A lone glutamate stands out on an alanine-rich helix of the target, a bacterial GCN5-like N-acetyltransferase. That helix and the strands beside it form the site for a nanobody binder. Every structure and every verdict on binding here comes from computation, not experiment.

Target: MFKMHQAGEADAEAVASLFEELIGEIIERAGGTTAAAFELGESAKLCGRLLASGSYRVWLAVAEEGGEPAGFLSVHDSASLYAGGAFGIIQELYVRPAYRSHGLGRQLIEVAAAYAAAVGWKRLEVCTPPLPAFDRSLEFYKREGFEVTGGRKMKRMIQHQDL

Starting nanobody: EVQLVESGGGLVQPGGSLTLSCAASGSISSFRNKAWYRQAPGKKRELVAGILLGDVLVYADSVKGRFTISRDNAKNSVYLQMNSLRAEDTAVYYCAVWRVGREPISHWGQGTLVTVSS

This is the structural model for those sequences.
């Protein structure tokens, strides 16, 4: 049904396109919070730099028939005393609507879990998109073995200097 | 019970190449995860390259583009082609296999030493 591979720089446009679809869905369903919004055409350039940096790992799923991108999962490593050392953070997980309910989300999670075991991460963490609009995502993660920890993700914008 | 034996290590100059082989005493097709690890003196064992969930290739950033993992199920073998070797690649290299990605790595080889020195 699907082939999965670790994305390289050559996959940057495909990954960026899926990411833009994900963000568009979140804005549509949960309301617009487009302050500091990404520029849609610039996502591919940023994605390429992140993939080249080695700190942004992506598994890209492609439909076996037709070869079209079907979904992706991205992770980065982190560390904390609370987590007992090194762990992974799932930053994005997206499956195109046409490919949902075929187990692809679970397959992507399983790749991330296999990688986590291989590199010695103590756990995987993820944040859902805004609730209640994405309660189905919350229920999906619960079925895949994640537990709710209860915190809220907060941001503060910082004015940067070109360095 | 499957046993893994690595071979192909040795002394090589910087810029050189080696091929490591991992031969299993029996079928490894049911182990969906296969990988090479390495451990340099005084350092933690680290993942070098893996074939996860049967077909998803992963590489450490330090070896990407230089090393290639492959397998031959008919020969119950896993390989690591190492090109453009550097001094920092000096380590004992271990083959490992396991069934599920969660826990734990179920089989390790005994290791083969690779020394990259001029």
């Amino acid at each position: 049904m699907f082939k999965m591979h670790q994305a390289g720089e050559a996959d940057a446009e495909a990954v960026a396109s899926l990411f833009e679809e994900l963000i568009g869905e979140i804005i549509e369903r949960a309301g617009g919070t487009t302050a500091a919004a990404f520029e849609l055409g610039e996502s591919a350039k940023l994605c390429g730099r992140l993939l080249a940096s080695g700190s942004y790992r992506v598994w890209l799923a492609v439909a076996e028939e037709g070869g079209e991108p079907a979904g992706f999962l991205s992770v980065h490593d982190s560390a904390s005393l609370y987590a007992g050392g090194a762990f992974g953070i799932i930053q994005e997980l997206y499956v195109r609507p046409a490919y949902r309910s075929h187990g692809l989300g679970r397959q992507l999670i399983e790749v991330a879990a296999a990688y986590a075991a291989a590199v010695g991460w103590k756990r995987l963490e993820v944040c859902t998109p805004p609730l209640p609009a994405f309660d189905r995502s919350l229920e999906f993660y619960k079925r895949e073995g994640f537990e709710v920890t209860g915190g809220r993700k907060m941001k503060r914008m910082i004015q940067h200097q070109d360095l | 019970e499957v046993q893994l034996v690595e071979s192909g290590g040795g002394l090589v100059q910087p810029g050189g190449s080696l091929t490591l082989s991992c031969a299993a005493s029996g079928s490894i097709s049911s182990f969906r995860n296969k990988a090479w690890y390495r451990q340099a003196p005084g350092k933690k064992r680290e993942l070098v390259a893996g074939i996860l969930l049967g077909d998803v290739l992963v590489y450490a950033d330090s070896v990407k583009g230089r090393f290639t993992i492959s397998r031959d199920n008919a020969k119950n073998s896993v390989y690591l082609q190492m090109n453009s070797l550097r001094a920092e690649d000096t380590a004992v290299y271990y083959c490992a296999v396991w069934r599920v990605g969660r826990e734990p790595i179920s089989h390790w080889g005994q290791g083969t030493l690779v020394t990259v020195s001029s």

Numbering runs sequentially along each chain, with no antibody scheme. Initially, the binder's CDR2 loop lies against target E110, V111, A114, Y115 and W59, while binder Y37, L47 and W98 gather around target A118. Each step mutates the running best, beginning with this design.

The first step is G101->L + R102->Y in CDR3, where G101 grazes target A117 and R102 has no stable contact. The variant ranks far lower, and no reliable bound arrangement emerges. The loop may need glycine's smallness or flexibility, but the two mutations cannot be separated.

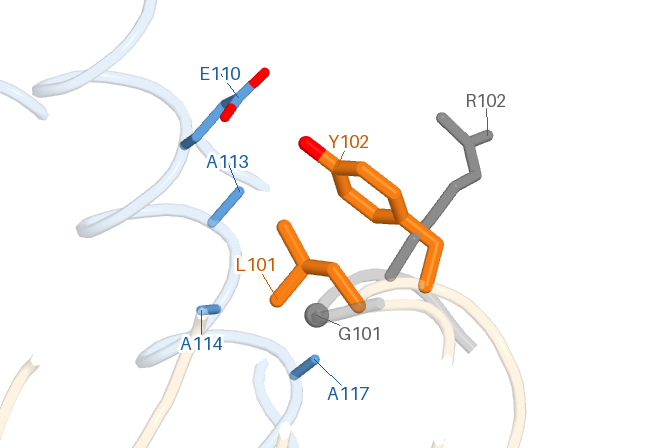
G101->L + R102->Y near target E110, A113, A114 and A117, with old side chains gray, new ones orange and target residues blue. Here and below, any dashes link polar atoms that lie close in one sampled model; the text follows the consensus of the predictions, so the two can differ.

V56->Y changes a CDR2 valine resting on target V111. Predicted binding is much weaker. The tyrosine keeps V111 and also reaches target M4, so the likely trouble is fitting a large ring where helix meets strand.

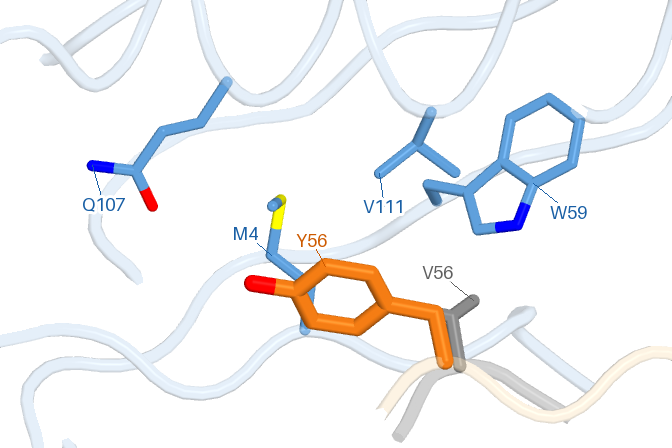
V56->Y with target M4, W59, Q107 and V111.

G54->F places a ring at a CDR2 position with no lasting target contact. The modelled interaction gets stronger, and this becomes the running best. F54 lies against target M4, Q107 and V111, plausibly covering nonpolar surface that glycine leaves open.

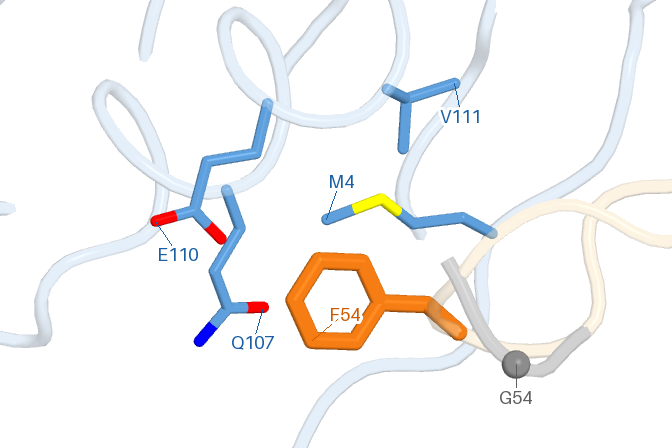
G54->F with target M4, Q107, E110 and V111, the old binder overlaid on the new pose.

Next, V58->H replaces a CDR2 valine touching target Y115. It is predicted to be harmless but no improvement, so valine stays. Histidine keeps Y115 and hydrogen-bonds to target Q6, a gain perhaps offset by the cost of partly burying a polar ring.

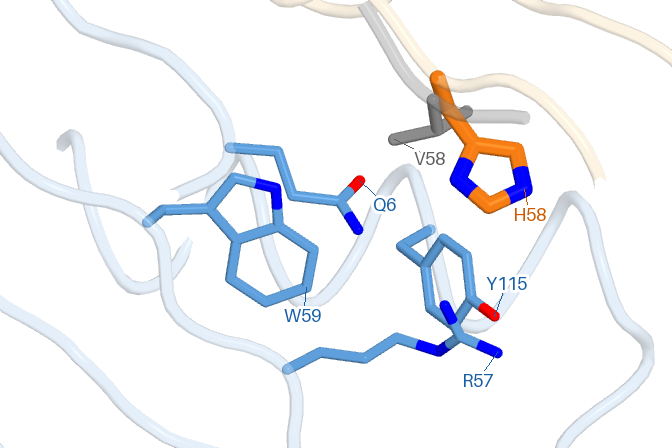
V58->H with target Q6, R57, W59 and Y115.

G101->V alters the CDR3 glycine, which now skims target A113, A114 and A117. This scores far below the running best. Valine settles on A113 and A114, while binder L53 and F54 both lose target V111. A side chain here may tilt CDR2 away from the helix, and a salt bridge gained between binder D61 and target R57 does not rescue it.

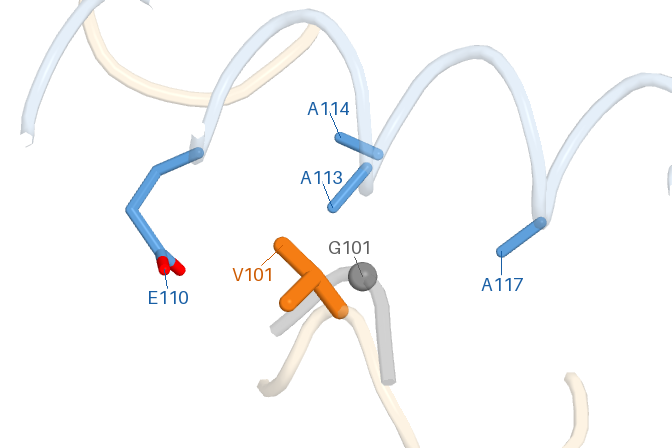
G101->V with target E110, A113, A114 and A117.

In CDR1, R32->Y replaces an arginine that makes no consistent contact with the target. The mutation is predicted to be harmful. Tyrosine finds no partner either, and although binder L53 loses target V111, the contacts offer no direct explanation.

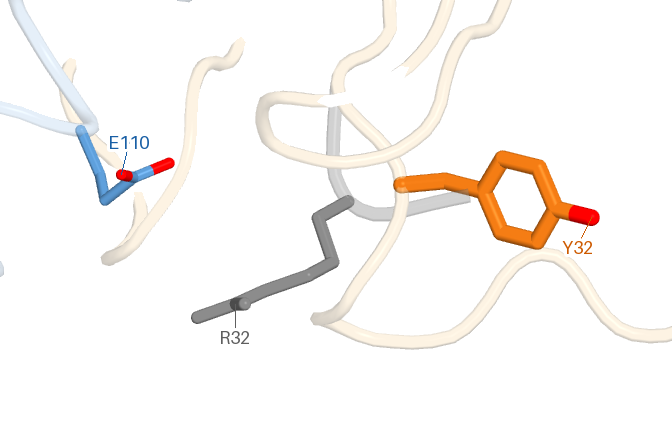
R32->Y with target E110.

L53->R puts a positive charge where a CDR2 leucine leans on target E110 and V111. The design ranks lower. Arginine forms a salt bridge with E110 but gives up V111, suggesting that an exposed charge pair is a poor trade for nonpolar packing.

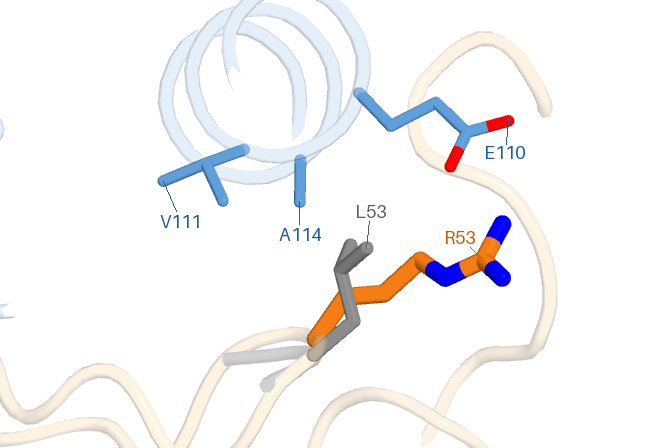
L53->R with target E110, V111 and A114.

G101->Y returns to the glycine that brushes target A113, A114 and A117. Predicted binding is weaker. Tyrosine contacts A113 and A114, and binder L53 again loses target V111. The smaller valine costs more, so size alone is not the explanation; the loop may also depend on backbone shapes that glycine adopts easily.

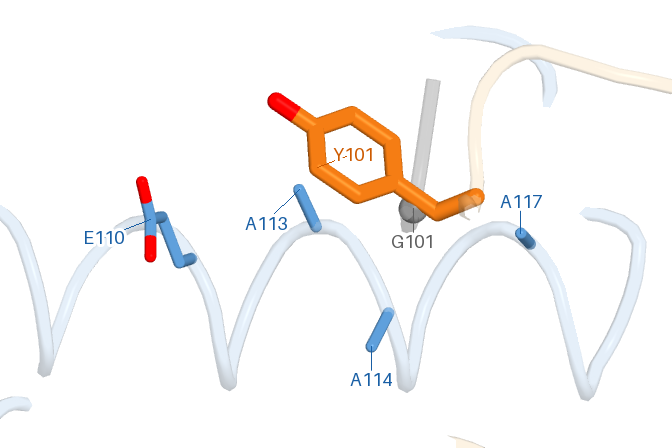
G101->Y with target E110, A113, A114 and A117.

L53->V shortens the side chain lying on target E110 and V111. It scores above the running best and is carried forward alongside F54. Valine holds both contacts, while binder F54 shifts from V111 to E110. A compact nonpolar residue may let CDR2 sit more comfortably on the helix.

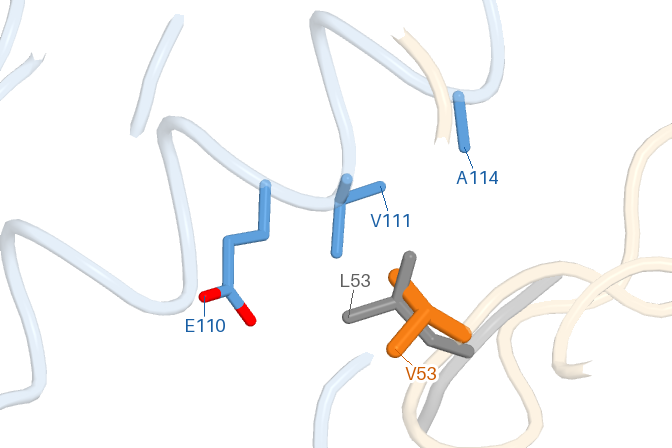
L53->V with target E110, V111 and A114.

F54->Q exchanges the ring touching target M4, Q107 and E110 for a polar amide. The ranking hardly moves, and F54 remains. Glutamine contacts target M4, Q107 and V111, and binder V100 reaches E110, so an aromatic ring appears optional here.

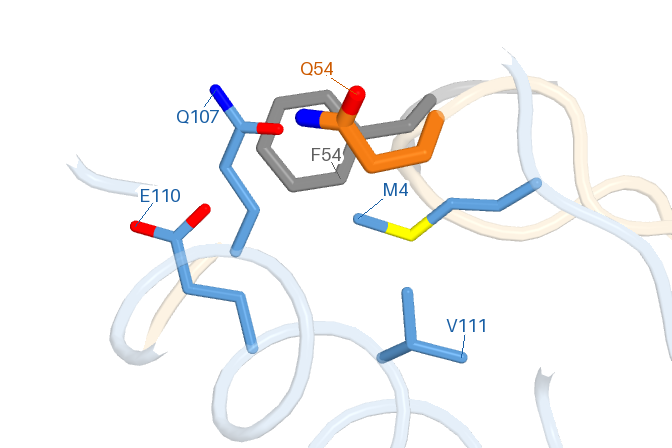
F54->Q with target M4, Q107, E110 and V111.

R32->K + F54->G pairs a conservative swap at a noncontacting position with removal of the ring on target M4, Q107 and E110. Predicted binding is about the same, and neither mutation is kept. K32 has no steady partner, G54 only grazes M4, and binder V100 picks up E110. Position 54 may matter less once V53 is present, though compensation by K32 cannot be excluded.

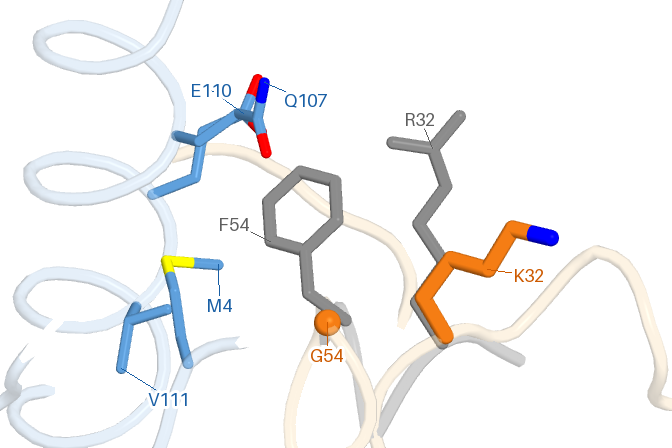
R32->K + F54->G with target M4, Q107, E110 and V111.

V53->K + V56->F changes two CDR2 valines, the first on target E110 and V111, the second on M4 and V111. The modelled interaction gets much weaker. K53 makes a salt bridge with E110 but loses V111, while F56 spreads over target M4, H5, Q6, W59 and V111. Either could be responsible, since they echo the earlier arginine at 53 and tyrosine at 56. Touching more residues need not mean fitting better.

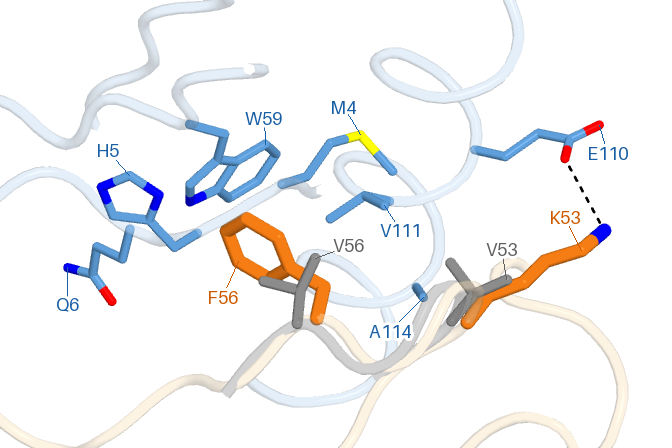
V53->K + V56->F with target M4, H5, Q6, W59, E110, V111 and A114.

P104->V + S106->F alters two CDR3 residues with no persistent hold on the target. The pair ranks higher and joins the running best. Both new side chains meet target A117. Binder W98 gains a hydrogen bond to the target's A114 backbone, V100 reaches target A113 and F54 regains V111, although binder L47 leaves A118. Nonpolar cover for A117 and a loop freed from proline are both plausible causes, and neither mutation can take the credit alone.

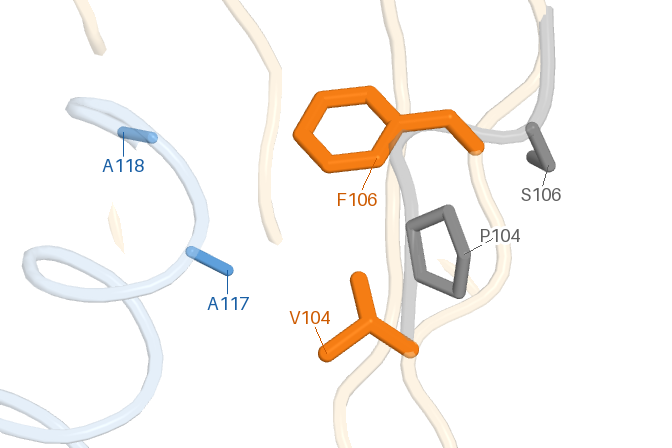
P104->V + S106->F with target A117 and A118.

F54->Y adds a hydroxyl to the ring contacting target M4, Q107, E110 and V111. It scores about level with the running best, which keeps phenylalanine. Tyrosine hydrogen-bonds to E110 but loses V111, changes that may roughly cancel.

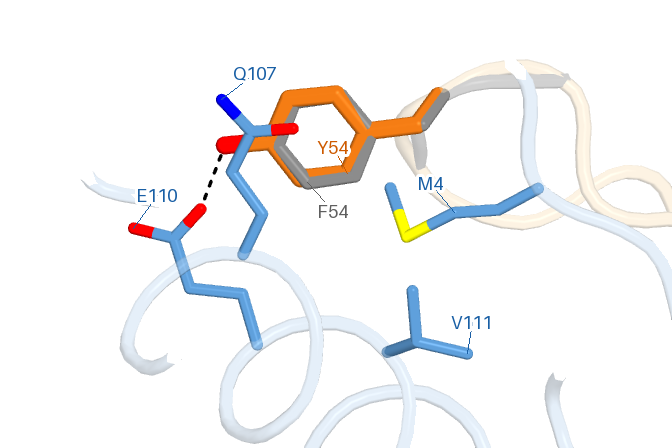
F54->Y with target M4, Q107, E110 and V111.

V53->W + V58->F enlarges the valine on target E110 and V111 and the one on Y115. Together they are predicted to be harmful. W53 retains only E110, F58 stays on Y115, and binder F54 loses E110. Tryptophan may crowd the loop, but its effect is not isolated.

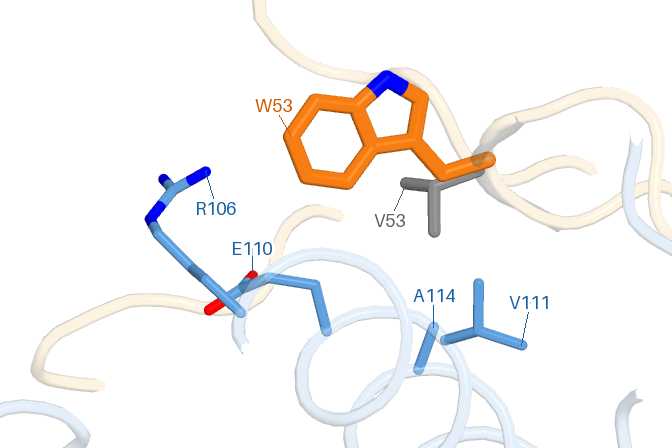
V53->W with target R106, E110, V111 and A114.

The best design overall carries L53->V + G54->F + P104->V + S106->F. It ranks far higher than the start, and its interface is predicted with confidence.

Final nanobody: EVQLVESGGGLVQPGGSLTLSCAASGSISSFRNKAWYRQAPGKKRELVAGILVFDVLVYADSVKGRFTISRDNAKNSVYLQMNSLRAEDTAVYYCAVWRVGREVIFHWGQGTLVTVSS

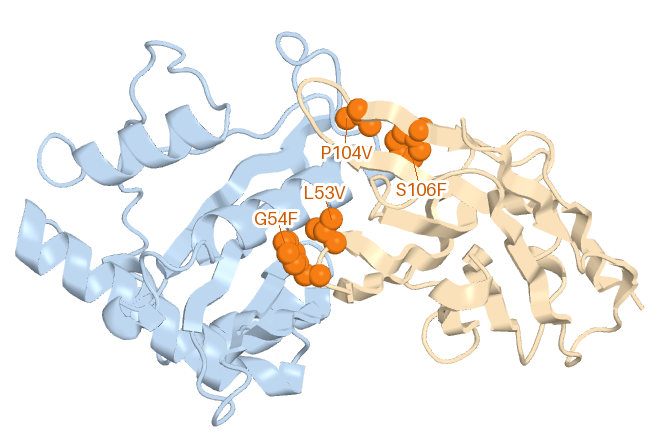
The final complex, with the target pale blue, the binder pale orange and side chains that differ from the start as orange spheres.

The predictions favor a binder that covers this helix with well-fitted nonpolar side chains. In CDR2, that means valines at 53 and 56 against target V111, with L52 and V58 on target Y115; histidine is also tolerated at 58. Binder position 54 is permissive: phenylalanine helps beside L53, while glutamine and tyrosine match it beside V53. In CDR3, they favor glycine at 101 and the V104 and F106 pair over target A117. Binder Y37 and W98, never varied, supply hydrogen bonds to the target backbone at A118 and A114.

The predictions disfavor rings at binder position 56, side chains at 101 and tyrosine at 32. They also disfavor pairing position 53 with the target's conspicuous E110 at the price of its packing against V111.